# Reading a minibinder interface on 3-phosphoglycerate kinase

The binder covers a surface made largely of β-strands, mixing hydrophobic and charged side chains, with loops and a helical segment alongside. The target is 3-phosphoglycerate kinase from Pseudomonadaceae, and the sequence shown may be only part of the protein.

Target sequence: MKTIGYLLFALLPLTAHAATYPIDVDQQLNGADINVTPQVIDRDLAGLLLLNYGETAAVCTAVFQNGPEAPRTRRTELQPGERKALTSKFKRDVIRLRVKLTCEPQ

Starting minibinder, 81 residues: DPYLEPVKGMSNREIAEYLLEQARELKRRAEGLEPEIAEDVTETLDFTMREVRALAGTIARYAEGYLRRLHLIRRVIEAQQ

Here is the predicted structure of the unmutated complex.
């Protein structure tokens, strides 16, 4: 039994529940062969796992938007076969996270 | 439950010690990450260690959530080249 509800119900200051919120990724890959896997790491920490499964290098920029907070921008370069993680930690807990991911083949 | 397998059969004390050791290992590995990612990961790991210490007597009730958090952080670390 997976039991997020147990922890919330039993102990109010509790804290290590499996956080869940939707992450909407708007991808503009521009022909880059990038696999994108969003991750909910904690209530205020999200990750974006990127894999370049193609034969062309790409530069990717992710803009993380958590409601009214100032957006967080991360940039990385991925050579063919390379994996990278991008993260963003927010000041407020996330209810719904929006990410705009733009990649440009090099 | 795949997250709980490593701590199956452990007492609260043993689970807390396991979680602290896993968090310390991940913290050491996080030093090799790009600075912004290392900061995010390290801050979360430091907070996790404080929580585990504070909850050590009843940690079994929360172990799945902590193990999941550590697993996801490990995936972030492993994705860096």
């Amino acid at each position: 039994m997976k039991t997020i509800g147990y922890l919330l119900f039993a102990l109010l200051p509790l804290t290590a529940h499996a956080a869940t919120y939707p992450i909407d990724v708007d991808q503009q890959l521009n022909g880059a062969d990038i696999n994108v896997t969003p991750q909910v790491i904690d209530r205020d920490l999200a990750g974006l796992l990127l894999l370049n499964y193609g034969e062309t290098a790409a530069v990717c920029t992710a803009v993380f938007q958590n409601g009214p907070e100032a957006p967080r921008t991360r940039r990385t370069e991925l050579q063919p076969g390379e994996r990278k993680a991008l993260t963003s930690k927010f000041k407020r807990d996330v209810i719904r996270l929006r990410v705009k991911l733009t990649c440009e083949p090099q | 439950d795949p997250y709980l397998e490593p701590v199956k059969g452990m007492s609260n004390r043993e689970i807390a010690e396991y979680l602290l050791e896993q968090a310390r290992e991940l913290k050491r590995r996080a030093e090799g990450l790009e600075p912004e990612i290392a900061e995010d990961v390290t801050e979360t790991l430091d907070f996790t260690m404080r929580e585990v210490r504070a909850l050590a007597g009843t940690i079994a009730r929360y172990a799945e959530g902590y193990l999941r958090r550590l697993h996801l952080i490990r995936r972030v670390i492993e994705a860096q080249q």

Helix 2 of the binder lies against target Leu45, Arg74 and Lys89, while helix 3 runs from target Ala16 past Ile41 to Ala85. All structures and binding effects here are computed rather than measured, and they may be mistaken. Each variant is made from, and compared with, the best design so far, called the reference. Mutations always refer to the binder.

## 1. Asp40Thr + Glu51His

Both mutations fall in helix 2. Asp40 forms a salt bridge with target Arg74, hydrogen-bonds to Thr87 and the Lys89 backbone, and rests against Leu45, while binder Glu51 hydrogen-bonds to target Thr15. Predicted binding is far weaker, and the starting design remains the reference. The variant cannot be placed reliably on the target. Losing the polar network of Asp40 is a plausible cause, but neither mutation is tested alone.

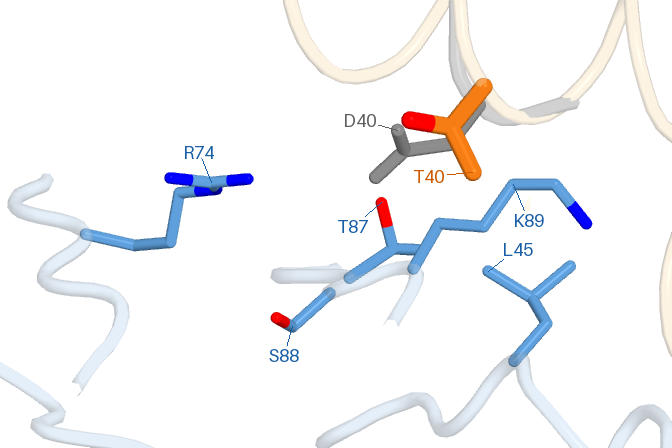
Asp40Thr, with the variant overlaid on the earlier design's pose, showing the old side chain in gray, the new in orange, and target Leu45, Arg74, Thr87 and Lys89 in blue. In every panel, a dashed line is a polar contact in that particular model; the text goes by what most predictions agree on, which may be fewer bonds.

## 2. Ile37Leu

Ile37, in helix 2, only grazes target Ala85, Leu86 and Thr87. The leucine variant scores far below the reference and is dropped. No dependable binding arrangement emerges. Moving the side-chain branch may disturb local packing, though such light contacts hardly explain so large an effect.

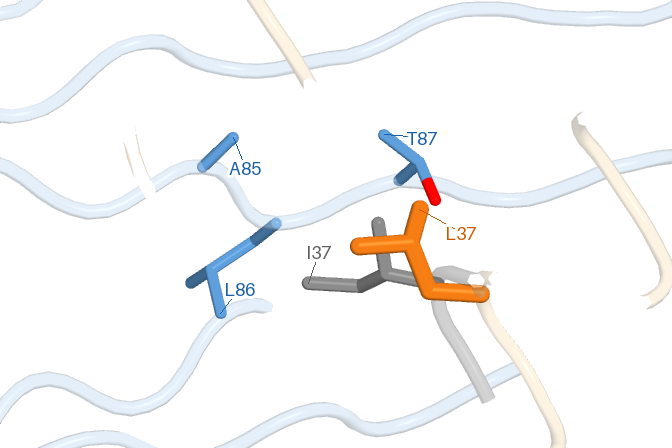
Ile37Leu beside target Ala85, Leu86 and Thr87.

## 3. Glu64Lys

This mutation reverses a charge in helix 3, where Glu64 has no lasting contact with the target. It is predicted to be tolerated, without gain, so the reference stands. Lysine finds no steady partner either, which probably explains why the charge matters little.

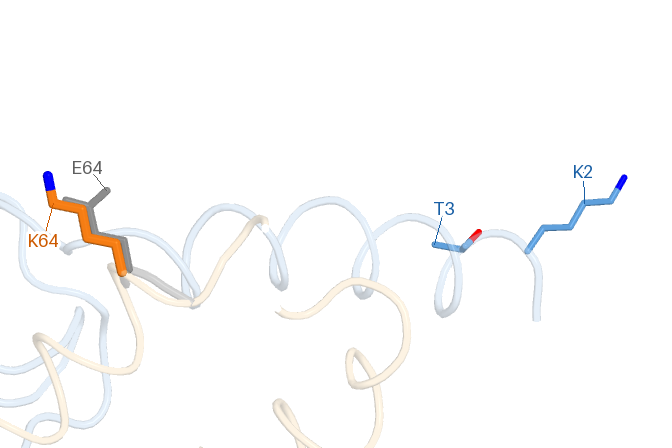
Glu64Lys, shown with target Lys2 and Thr3.

## 4. Tyr62Met

Tyr62, in helix 3, brushes target Ala16. Exchanging its ring for flexible methionine is expected to reduce affinity sharply, and tyrosine stays. The variant's position on the target is uncertain, leaving no contacts from which to read a cause.

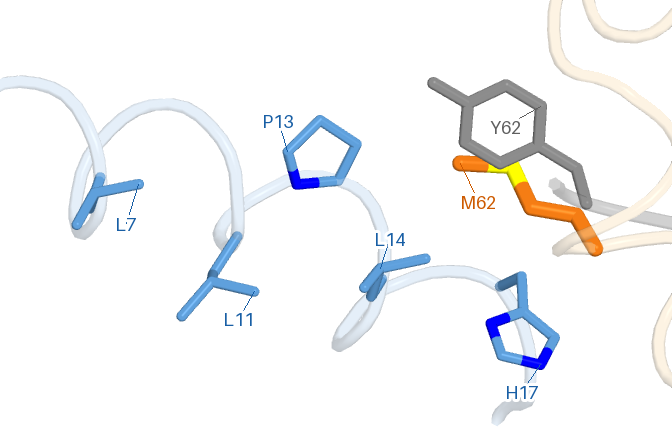
Tyr62Met, shown with target Leu11, Pro13, Leu14 and His17.

## 5. Phe47Arg

Phe47 sits in helix 2 without a consistent target partner. With arginine in its place, predicted binding is far stronger, and this variant becomes the reference.

Arg47 forms salt bridges with target Asp42 and Asp44. Nearby, binder Thr44 gains contact with target Asp42 and loses its hydrogen bond to Lys89. Arginine carries a broad, positively charged group on a long arm, well suited to reaching neighboring carboxylates. That attraction apparently outweighs its closeness to the positive target residues Arg43 and Lys89.

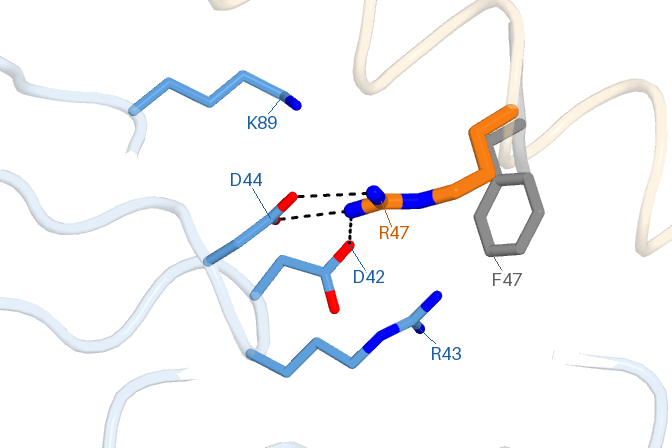
Phe47Arg with target Asp42, Arg43, Asp44 and Lys89.

## 6. Glu36Tyr + Ile73Phe

Glu36 in helix 2 makes a salt bridge with target Arg74, and Ile73 in helix 3 lies against target Ile41. The doubly aromatic variant underperforms in silico and is set aside. Tyr36 still touches Arg74 but cannot pair with its charge, while Phe73 reaches target Leu45 as well as Ile41. Binder Arg68 also loses its hydrogen bond to the target Val40 backbone. The added packing may not repay the lost polar interactions, although either mutation could be responsible.

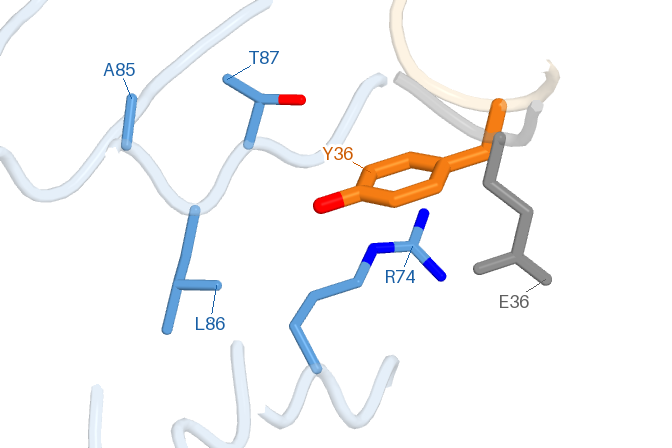
Glu36Tyr with target Arg74, Ala85, Leu86 and Thr87.

## 7. Tyr66Trp

Tyr66, in helix 3, rests on target Ala16. The larger ring of tryptophan is predicted to be severely damaging and is not kept. Trp66 only skims target His17, and binder Tyr62 shifts from target Ala16 to Pro13. The extra bulk may fit poorly here and displace its neighbor.

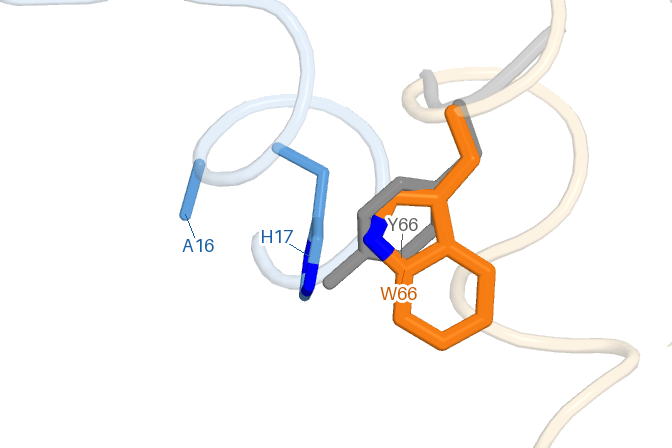
Tyr66Trp near target Ala16 and His17.

## 8. Gln80Asn

Near the end of helix 3, Gln80 hydrogen-bonds to the backbone of target Ala85. Shortening the side chain by one methylene is expected to enhance affinity, and Asn80 joins Arg47 in the reference. Asparagine keeps the hydrogen bond and also nestles against Ala85, while binder Arg47 gains contact with target Arg43. The shorter amide probably allows a closer fit.

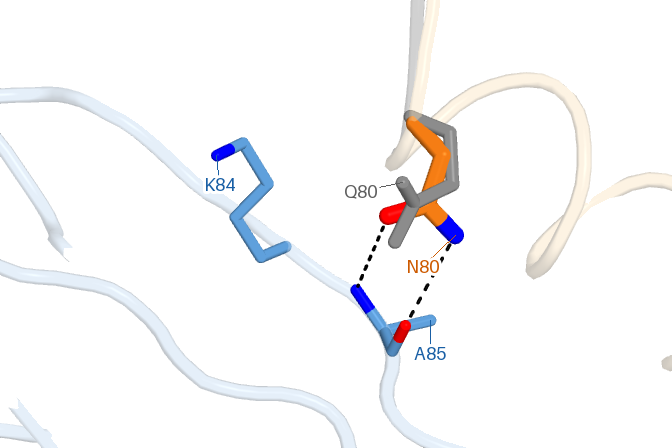
Gln80Asn beside target Lys84 and Ala85.

## 9. Tyr62Arg

In the current reference, Tyr62 lies against target Pro13, Ala16 and His17. The arginine variant scores about level with it and is not adopted. Arg62 retains only the Ala16 contact. Its flat, polar guanidinium group may substitute for the tyrosine ring in a way methionine cannot.

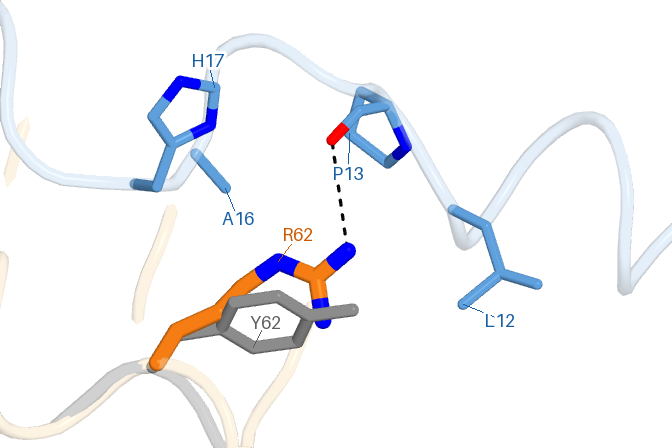
Tyr62Arg with target Leu12, Pro13, Ala16 and His17.

## 10. Arg69Met

Arg69, in helix 3, touches target Ile41 and Asp42 and forms a salt bridge with the latter. Methionine leaves predicted binding essentially unchanged, so the reference holds. Met69 touches the same residues without the charge pairing, and binder Arg47 loses its packing against target Arg43. The bridge may be dispensable because Arg47 already pairs with Asp42.

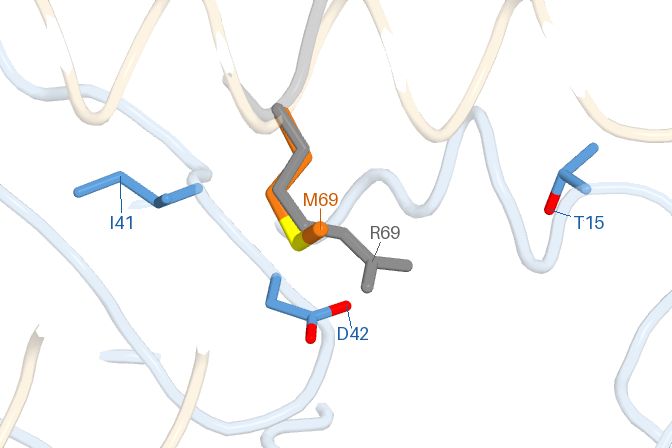
Arg69Met with target Thr15, Ile41 and Asp42.

## 11. Glu36Asp + Asn80Leu

Glu36 pairs with target Arg74, and Asn80 hydrogen-bonds to the target Ala85 backbone. Together, the mutations are expected to reduce affinity greatly, and neither is retained. Asp36 has no stable target contact, presumably because it is too short to reach. Leu80 touches Ala85, but its side chain cannot hydrogen-bond. Both polar links disappear at once, so their shares of the loss are unknown.

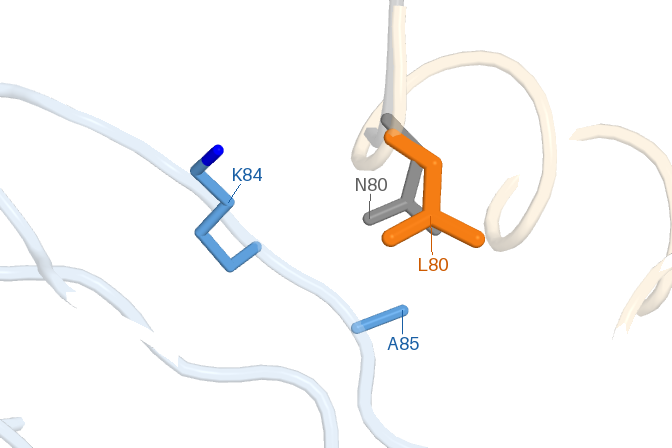
Asn80Leu beside target Lys84 and Ala85.

## 12. Asp1Ser + Ala79Trp

Asp1, in the N-terminal loop, has no regular target partner, whereas Ala79 in helix 3 touches target Lys84 and Ala85. This variant outperforms the reference in silico, and both mutations are carried forward.

Trp79 spreads across target Leu49, Leu50, Leu51, Arg83 and Lys84, while Ser1 stays out of the interface. Binder Arg69 also comes near the like-charged target Arg43. Covering a leucine-rich surface with a broad indole ring is the likelier source of the gain, but no variant separates the two mutations.

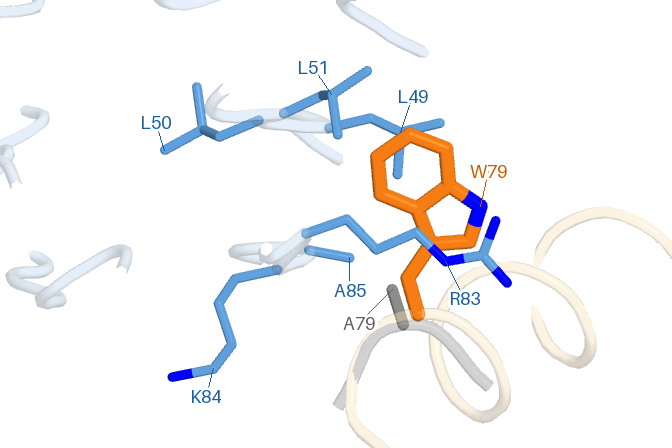
Ala79Trp with target Leu49, Leu50, Leu51, Arg83, Lys84 and Ala85.

## 13. Tyr66Val

Tyr66, still resting on target Ala16, now gives way to a smaller side chain. The mutation is predicted to be neutral and is not taken up. Val66 makes no persistent target contact, while binder Tyr62 picks up target His17. Since the Ala16 contact at position 66 seems expendable, the tryptophan result more likely reflects excess bulk.

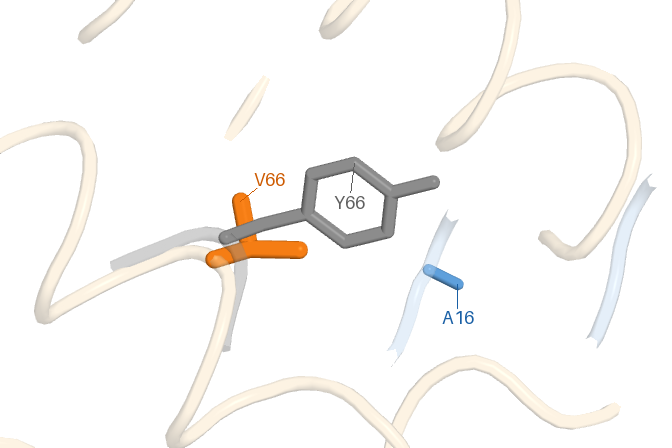
Tyr66Val near target Ala16.

## 14. Arg68Met

From helix 3, Arg68 donates a hydrogen bond to the backbone of target Val40. Predicted affinity is about the same with methionine, and the reference is unchanged. Met68 leans on target Ala18 instead, and binder Tyr62 loses contact with target Pro13. The new nonpolar contact may offset the missing hydrogen bond.

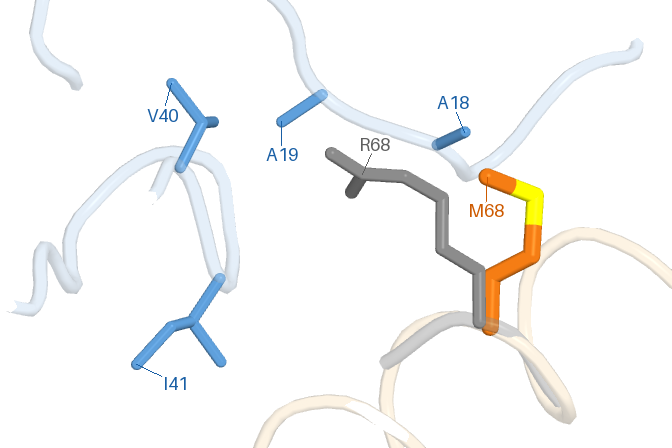
Arg68Met with target Ala18, Ala19, Val40 and Ile41.

## 15. Arg47His + Asn80Met

Arg47 bridges target Asp42 and Asp44, while Asn80 bonds to the target Ala85 backbone. The variant scores below the reference and is discarded. His47, shorter and mostly uncharged, no longer engages the target, and Met80 touches target Lys84 and Ala85 without a hydrogen bond. Among other shifts, binder Glu51 loses a salt bridge to target Arg43, and binder Arg75 gains a hydrogen bond to target Gln39. Lost polar contacts at either mutated site could account for the decline.

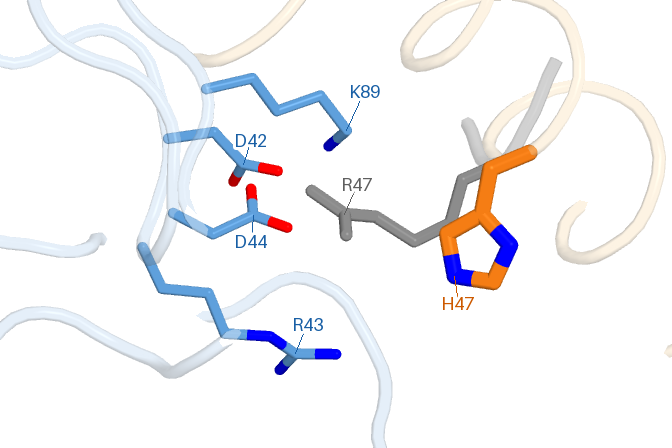
Arg47His with target Asp42, Arg43, Asp44 and Lys89.

## 16. Tyr62Met

This mutation recurs in a reference where Tyr62 contacts target Pro13 and Ala16. Predicted binding is again much weaker, so tyrosine remains. Met62 makes only glancing contact with target Thr15 and Ala16. Taken with the tolerated arginine, this suggests a preference for a flat, polar-ended side chain that can lie against the target helix.

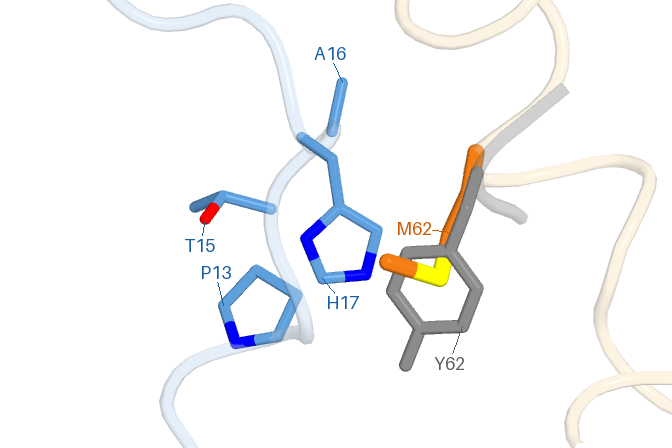
Tyr62Met with target Pro13, Thr15, Ala16 and His17.

## 17. Leu55Arg

Leu55, in helix 2, makes a hydrophobic contact with target Leu12. In silico, the arginine variant performs much like the reference, which stays in place. Arg55 has no settled target partner, and binder Tyr62 slips off target Pro13. These contacts apparently contribute little.

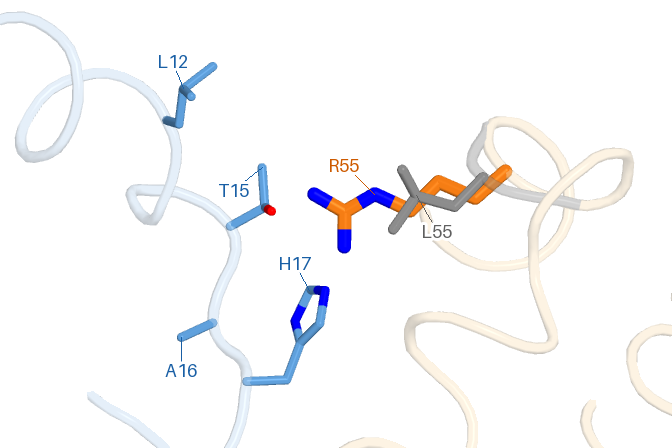
Leu55Arg with target Leu12, Thr15, Ala16 and His17.

## 18. Arg47Asp

Here Arg47, the partner of target Asp42 and Asp44, is mutated on its own. The charge reversal is predicted to be damaging, and arginine is kept. Asp47 merely grazes target Lys89. The salt bridges to the aspartates vanish, as does the one from binder Glu51 to target Arg43, although binder Thr44 regains its hydrogen bond to Lys89. A short acid is probably a poor match for this acidic patch.

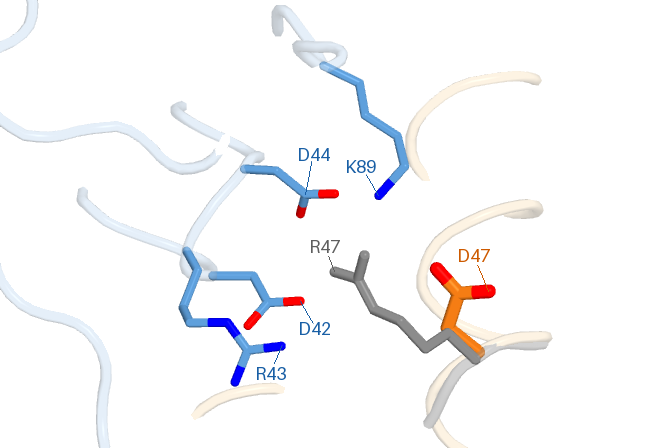
Arg47Asp with target Asp42, Arg43, Asp44 and Lys89.

## 19. Arg75Gln

Arg75, in helix 3, lies along target Leu49. Glutamine is predicted to be tolerated but brings no clear advantage and is not adopted. Gln75 keeps that contact and hydrogen-bonds to target Gln39, while binder Tyr62 loses target Pro13. A surface hydrogen bond competes with water, which may be why it adds so little.

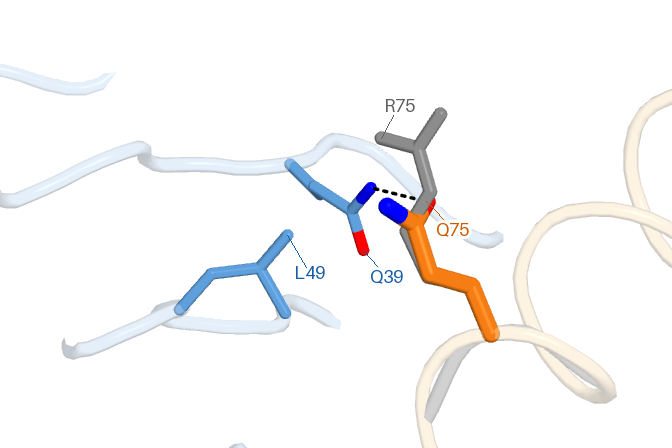
Arg75Gln with target Gln39 and Leu49.

## What this target wants from a binder

The best design is variant 12, which carries Asp1Ser + Phe47Arg + Ala79Trp + Gln80Asn relative to the start. Its predicted binding is far stronger than that of the starting design, and its interface is modelled with confidence.

Final sequence: SPYLEPVKGMSNREIAEYLLEQARELKRRAEGLEPEIAEDVTETLDRTMREVRALAGTIARYAEGYLRRLHLIRRVIEWNQ

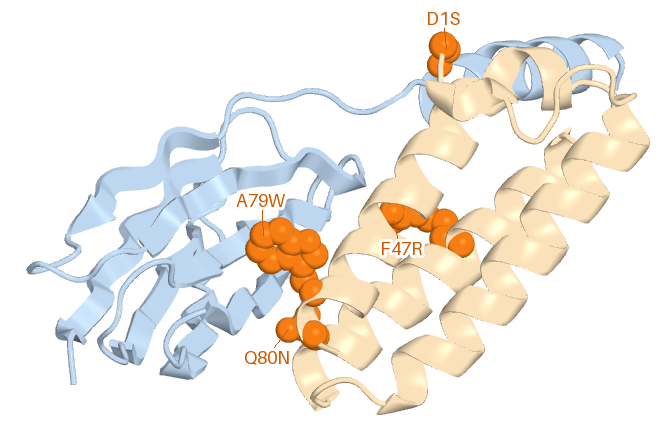
The final complex, with the target in pale blue, the binder in pale orange and the side chains that differ from the start as orange spheres.

On helix 2, the predictions most clearly favor arginine at position 47, reaching target Asp42 and Asp44. They also favor keeping Ile37 and the acids facing target Arg74, namely Glu36 and Asp40, though the evidence for those acids comes from paired mutations.

On helix 3, they favor a short amide at 80 for the target Ala85 backbone, tyrosine or arginine at 62, and probably a large aromatic at 79 over target Leu49 to Leu51. Binder Leu72 and Ile73 cover target Ile41, and binder Val76 covers target Ala85 and Thr87, but none is tested alone. Positions 55, 64, 66, 68, 69 and 75 each accept a quite different side chain with little predicted effect.

The predictions argue against aspartate or phenylalanine at 47, leucine at 37, methionine at 62 and tryptophan at 66. More tentatively, they discourage giving up the polar contacts at 36, 40 and 80, even for a side chain that still touches the target.